User: The target is a Mur ligase C-terminal domain-containing protein from Acidobacteriota, possibly just one domain of it, and the binder is a nanobody.

Target sequence: MFRLAHPPGMHNVCNAAAAAAVALYLNVPADLIREGLAKFAGVGRRFDIKGVVNDITVVDDYGHHPAEIRATLEAARGCKFNRLLVLFQPHRYTRTQHLWDEFCRAFNQADILVLLDIYAASEAPIPGVTSEALARAIRDAGHKNVHYFRSMQEGIEFLLKQARPGDAILTIGAGNISRASNEFMVLLGTEHPTPHAHS

Starting nanobody: EVQLLESGGGLVQPGGSLRLSCAASGRTSAIMISAWFRQAPGKERELVSEIDIYGITDYADSVKGRFTISRDNSKNTLYLQMNSLKPEDTAVYYCNAEVNINGYATNYWGQGTLVTVSS

Computed backbone of the complex, before any changes:
């Protein structure tokens, strides 16, 4: 039986349950899952709910392997969000190349997918291995709402315009994409004001 | 603020084995991904293998099946077991740790350890 190290609040319970689900999907022993959650509390990027602004939830996750991404999206569905808006930064050219087909099938549960350039993580680029090409491959595999932007700011601006109350915005990746989650927390307040009469 | 110290390199005959070690110190709890890279003379540095905090491993195609990455958390030490060594494995091997703090990824490197595979 998996047990949480911290007192439960809805945010903390959802966060811990999602992290545990990802670890169990990857066949991590339960004792190591418990230790991992306690060790990374406050510094980890495992289904980290950054906050809620105008009923839009921002989640940050370090997922960079297709299996981790699928588990994160499955956990997000369990949290009852209306739509999952995903901003994804691939990590390493060799990983993107090696797992290309798996990446093409990893985002089926994302309602909107935005890809940013590959975070090199100290690797040299590989010809033909780009996020733009991956976005086309994911679209060809059947995902009907896939976009690519070269800059993080463009991806953020696109998703800000798409987001509606009840949605979750998920920033996924092991590189520097977590900065986008902080930007969403700031910008959602200015982009989605709470008008008295209409919205 | 992570320091990495490699050891275990040396001269070995083709077909032989070596185990590289990388001792980590400092803010080791912030390490998200540990890796081995190598650089042969005149070539670009390349990823050899990596292991994340959940134990998921990846390998370069050229070493898959021959090399094994592992970690001992009680000693904060990363290992690379290299079997069936070939002359093309000759390189300086570098330990790498990727830390992510507040959405910023930072990479730390060891000084490298030379592996020479020669008959």

What is the site like?

Expert: It is mostly loops, with some helix. The target presents basic R46, R92, R95 and R179, histidines H64, H65, H91 and H98, aromatic Y62 and Y119, and acidic E68. Numbering runs sequentially along each chain, not by an antibody scheme. Every structure and binding outcome here is computed rather than measured.

User: Characterise the binding outcome of I53L, in the nanobody's CDR2.

Expert: Predicted binding is about unchanged. Isoleucine rests against the target's F40, and leucine against its Y62 instead. Trading one aromatic partner for another seems to gain nothing, so the starting design remains the running best.

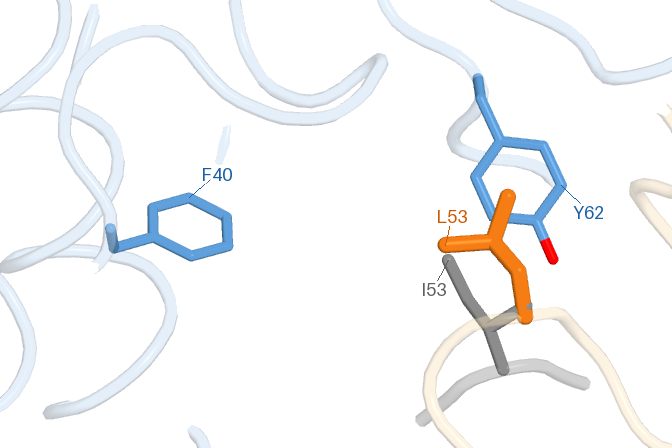
I53L near the target's F40 and Y62, with the old side chain gray, the new one orange and target residues blue, as in all close-ups. Here and below, any dashes link polar atoms that lie close in one sampled model; the text counts only contacts that most of the models share.

User: Statement: S29V, in CDR1, would impair recognition of the target. True?

Expert: True, predicted recognition is greatly impaired. Serine only grazes the target's K39 and F40, yet the valine variant cannot be placed reliably. Such faint contacts don't explain the loss; perhaps a branched side chain disturbs the loop. S29 stays.

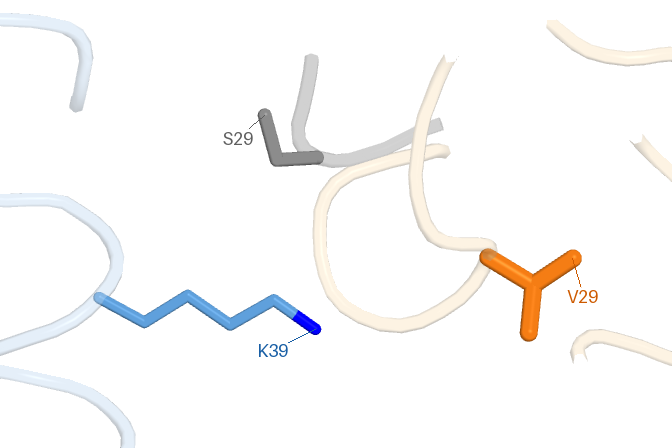
S29V near the target's K39, with the variant laid onto the earlier design's pose.

User: Does D52G, in CDR2, reduce the binder's affinity for the target?

Expert: Yes, it reduces predicted affinity. Aspartate lies against the target's H64, though close to the like charge of its E68. With glycine, the binding pose is uncertain. Losing the side chain and loosening the backbone may cost more than relieving any repulsion gains. D52 stays.

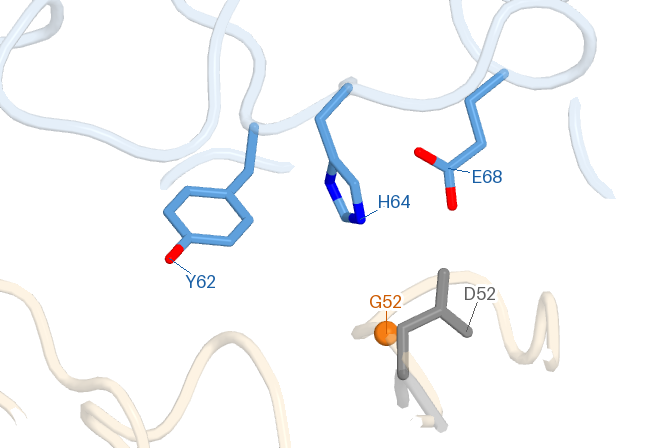
D52G with the target's Y62, H64 and E68.

User: Is binding worse or better with I53E+N107Q?

Expert: Far better, by prediction, and this becomes the running best. In CDR2, E53 keeps isoleucine's contact with the target's F40, adds Y62 and forms a salt bridge with R46, despite sitting near E68. In CDR3, N107 only brushes the target's Y119 and S122, while the longer glutamine settles against A121. The binder's D52 and D58 also gain hydrogen bonds to the target's H65 and H98, respectively. The salt bridge is a plausible cause, but this variant cannot separate the two changes.

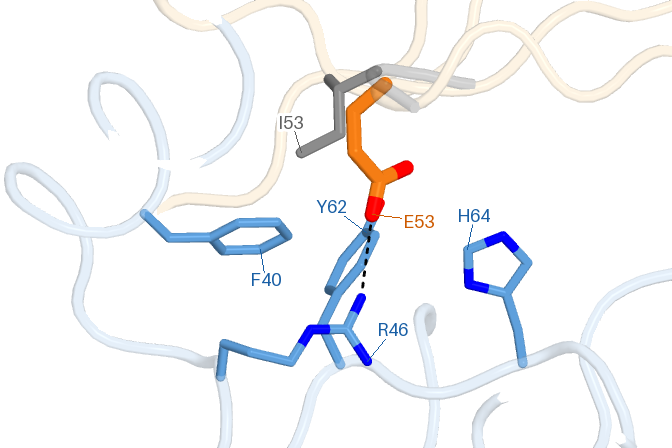
I53E with the target's F40, R46, Y62 and H64.

User: Characterise the binding outcome of N102Y, in CDR3.

Expert: Predicted binding is impaired. Asparagine skims the target's R179 and N182, and tyrosine only skims R179, so the ring finds no real partner. The binder's D52 also loses its hydrogen bond to the target's H65, which may contribute. N102 stays.

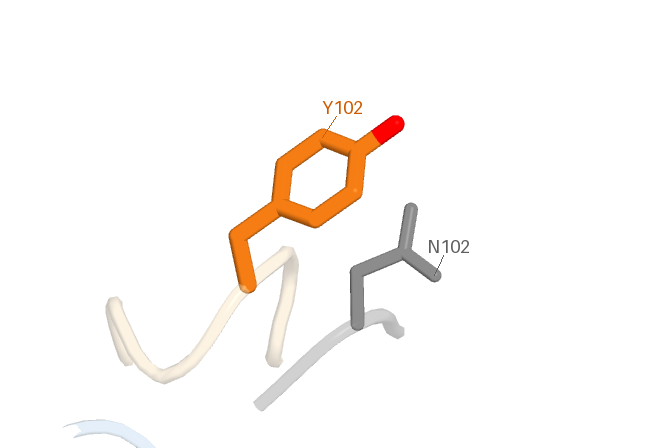
N102Y, with no target residue close enough to be drawn.

User: Statement: Y54R, in CDR2, would impair recognition of the target. True?

Expert: Not true; predicted recognition improves. Tyrosine contacts the target's A23, V28, F40 and R46, hydrogen-bonding to the last. Arginine gives those up to lie against the target's E68 in a salt bridge. A positive partner for E68, which the binder's acidic D52 and E53 both approach, apparently outweighs the lost packing and the like charge of the target's nearby R46. Y54R joins the running best.

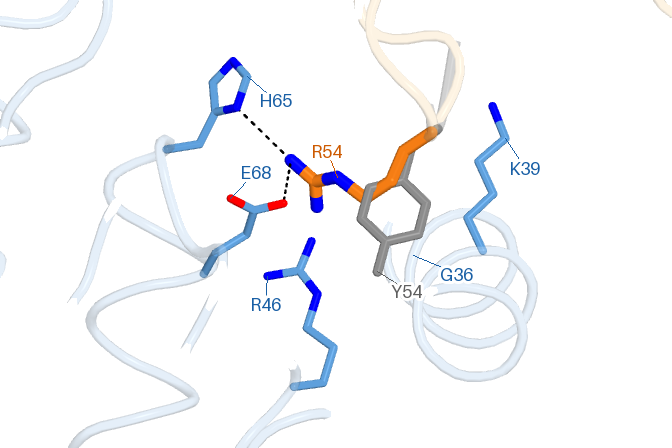
Y54R with the target's G36, K39, R46, H65 and E68, the old binder laid onto the new pose.

User: Does D52L+E53V reduce the binder's affinity?

Expert: Yes, predicted affinity falls sharply. In the running best, D52 hydrogen-bonds to the target's H64 and E53 pairs with its R46. Leucine still touches H64, and valine touches R46 and Y62, but neither can make those polar bonds. The binder's R54 also loses packing against the target's E68. Hydrophobic contact seems a poor substitute here, though the cost cannot be split between the changes. Neither is kept.

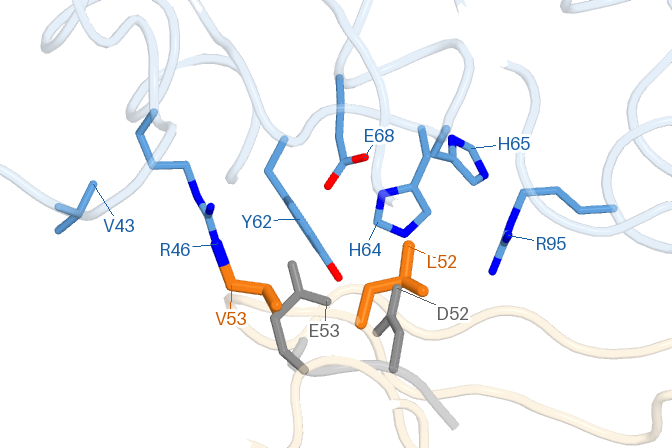
D52L+E53V with the target's V43, R46, Y62, H64, H65, E68 and R95.

User: Is binding worse or better with D52T?

Expert: Far worse, as modelled. Aspartate's hydrogen bond to the target's H64 gives way to a glancing touch from threonine. The binder's R54 and N100 also lose packing against the target's E68 and Y62, respectively. A hydroxyl apparently cannot stand in for the carboxylate, so D52 stays.

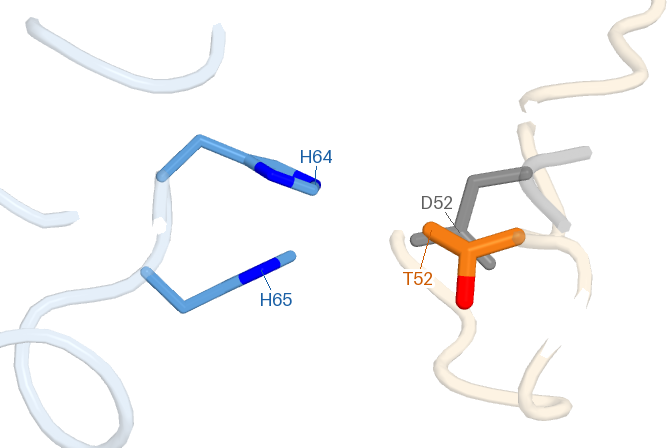
D52T with the target's H64 and H65.

User: Characterise the binding outcome of N100V, in CDR3.

Expert: Predicted binding is severely impaired. Asparagine sits against the target's Y62 and hydrogen-bonds to the backbone of its A174 and G175. Valine has no polar group to offer and hardly reaches A174. Those backbone bonds probably anchor the loop, and N100 stays.

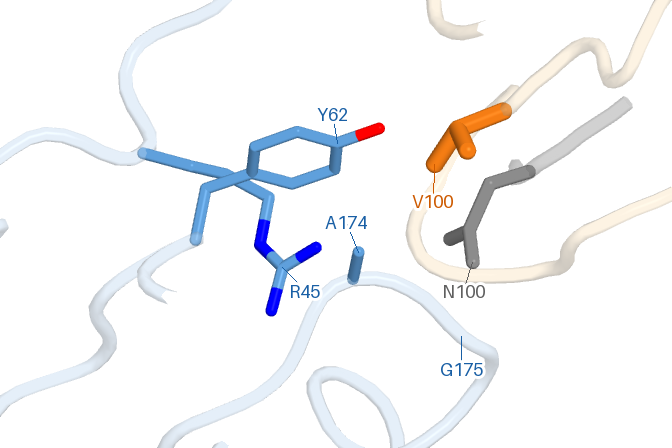
N100V with the target's R45, Y62, A174 and G175.

User: Statement: E98T, also in CDR3, would impair recognition of the target. True?

Expert: True, predicted recognition suffers greatly. Glutamate lies along the target's H91 and hydrogen-bonds to it. The threonine variant has no trustworthy pose, so its contacts are unknown, but a shorter, neutral side chain may be unable to hold that histidine. E98 stays.

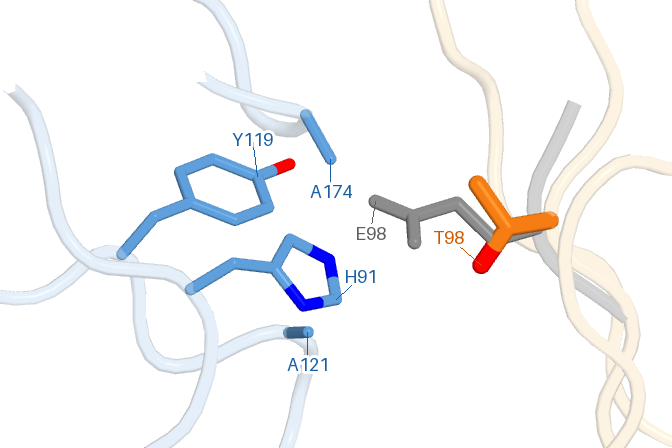
E98T with the target's H91, Y119, A121 and A174, the variant laid onto the earlier design's pose.

User: Does Y104I, in the same loop, reduce affinity?

Expert: Yes, it greatly reduces predicted affinity. Tyrosine rests against the target's R179, whereas isoleucine makes no consistent contact. The binder's N96 also loses its hydrogen bond to the target's R92. An aromatic face suits arginine's flat, charged group, which may be why hydrophobicity alone falls short. Y104 stays.

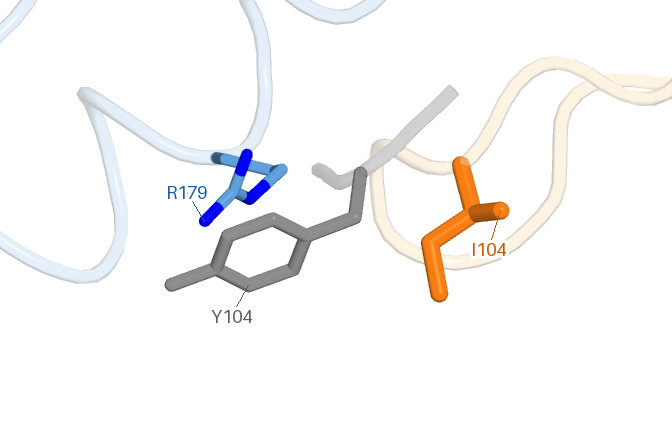
Y104I with the target's R179.

User: Is binding worse or better with E50K+A105I?

Expert: Far worse, by prediction. E50 in CDR2 forms salt bridges with the target's R92 and R95. A105 in CDR3 nestles against the target's Y119 and G175, with a backbone hydrogen bond to Y119. The variant cannot be positioned with confidence. Lysine could repel the arginines and isoleucine could crowd a snug spot, but either or both may be responsible. Neither is kept.

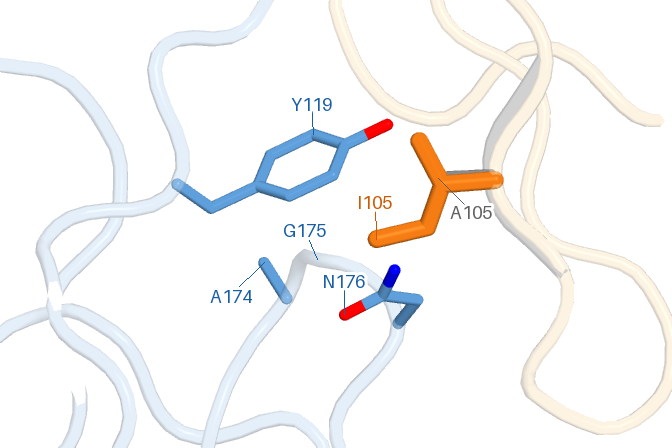
A105I with the target's Y119, A174, G175 and N176, the variant laid onto the earlier design's pose.

User: Characterise the binding outcome of D52N.

Expert: Predicted binding is strongly impaired. Asparagine keeps the hydrogen bond to the target's H64, adds one to its E68 and removes a like-charge pairing, so the contacts don't explain the result. Since glycine and threonine also fare worse, the carboxylate itself seems to matter, beyond simply supplying a hydrogen bond. D52 stays.

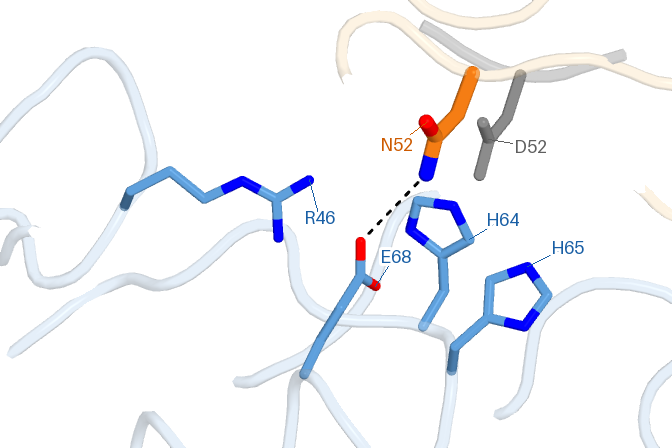
D52N with the target's R46, H64, H65 and E68.

User: Statement: E53I, restoring the starting residue, would impair recognition of the target. True?

Expert: True, predicted recognition is impaired. Glutamate pairs with the target's R46 and leans on its Y62; isoleucine loses the salt bridge and only grazes Y62. With Q107 still present, this isolates a benefit from E53, probably through its charge, since the two hydrophobic residues tried alone here perform alike. E53 stays.

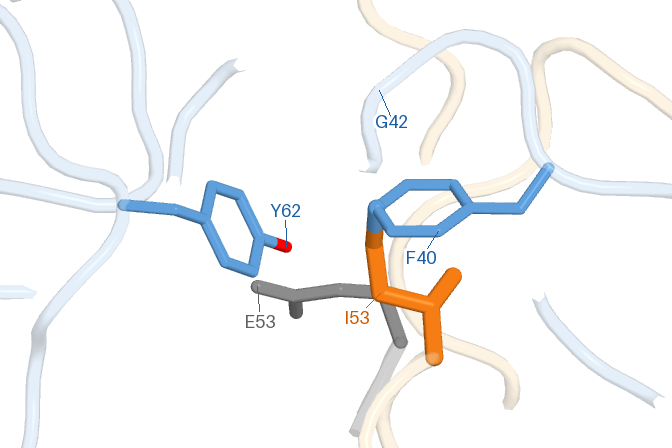
E53I with the target's F40, G42 and Y62, the old binder laid onto the new pose.

User: Does G103H, in CDR3, reduce affinity?

Expert: Yes, predicted affinity drops steeply. Glycine passes lightly over the target's G175, N176, S178 and R179. Histidine presses against S178 and R179 and hydrogen-bonds to S178 and N182, but the binder's N96 loses its bond to the target's R92. Despite the added contacts, the loop may need glycine's small size or backbone freedom. G103 stays.

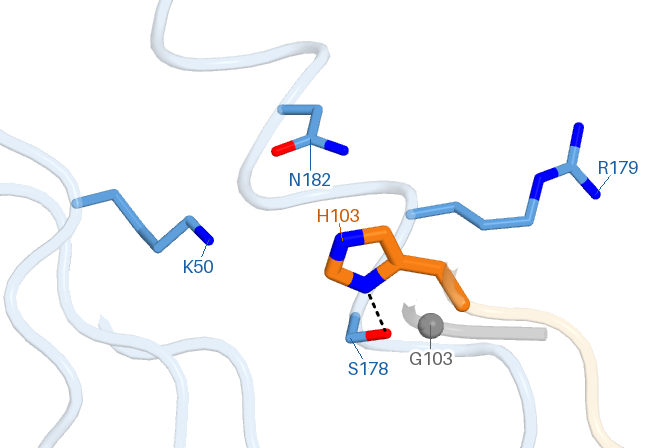
G103H with the target's K50, S178, R179 and N182.

User: Is binding worse or better with I56R, in CDR2?

Expert: Better, as computed. Isoleucine touches the target's H65. Arginine keeps that contact and extends to the target's E68, forming a salt bridge, while the binder's R54 moves off E68. Position 56 may be better placed to pair with that glutamate. I56R joins the running best.

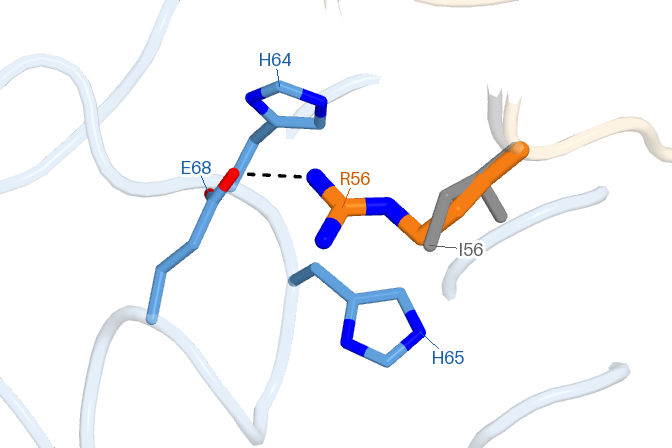
I56R with the target's H64, H65 and E68, the old binder laid onto the new pose.

User: Which design is best overall, and what does this target want from a binder?

Expert: The best carries I53E+Y54R+I56R+N107Q. It has a confidently modelled interface and is predicted to bind far better than the start.

Final nanobody: EVQLLESGGGLVQPGGSLRLSCAASGRTSAIMISAWFRQAPGKERELVSEIDERGRTDYADSVKGRFTISRDNSKNTLYLQMNSLKPEDTAVYYCNAEVNINGYATQYWGQGTLVTVSS

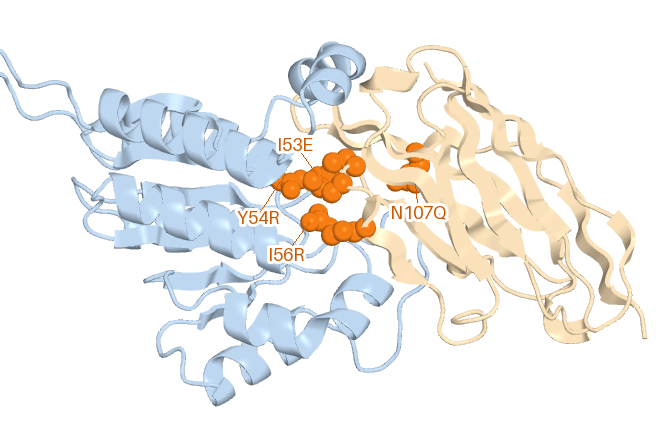
The whole final complex, with the target pale blue, the binder pale orange and side chains that differ from the start as orange spheres.

The predictions favor matched charges in CDR2: glutamate at 53 for the target's R46, arginine at 56 for its E68, and aspartate specifically at 52 beside its H64. Arginine at 54 is favored over tyrosine, although it no longer pairs with E68 in the final model. The binder's E50 bridges the target's R92 and R95, and its Q107 meets A121, but neither position is tested alone.

In CDR3, the predictions favor glutamate at 98 for the target's H91, asparagine at 100 for the backbone of its A174 and G175, and tyrosine at 104 against its R179. The binder's framework residues F37, L47 and W109 add packing around the target's R92 and S122, though none is varied.

The predictions disfavor replacing the polar anchors with hydrophobic or shorter side chains, neutralising the binder's D52, and adding bulk at its S29, N102 or G103, even where that creates new contacts.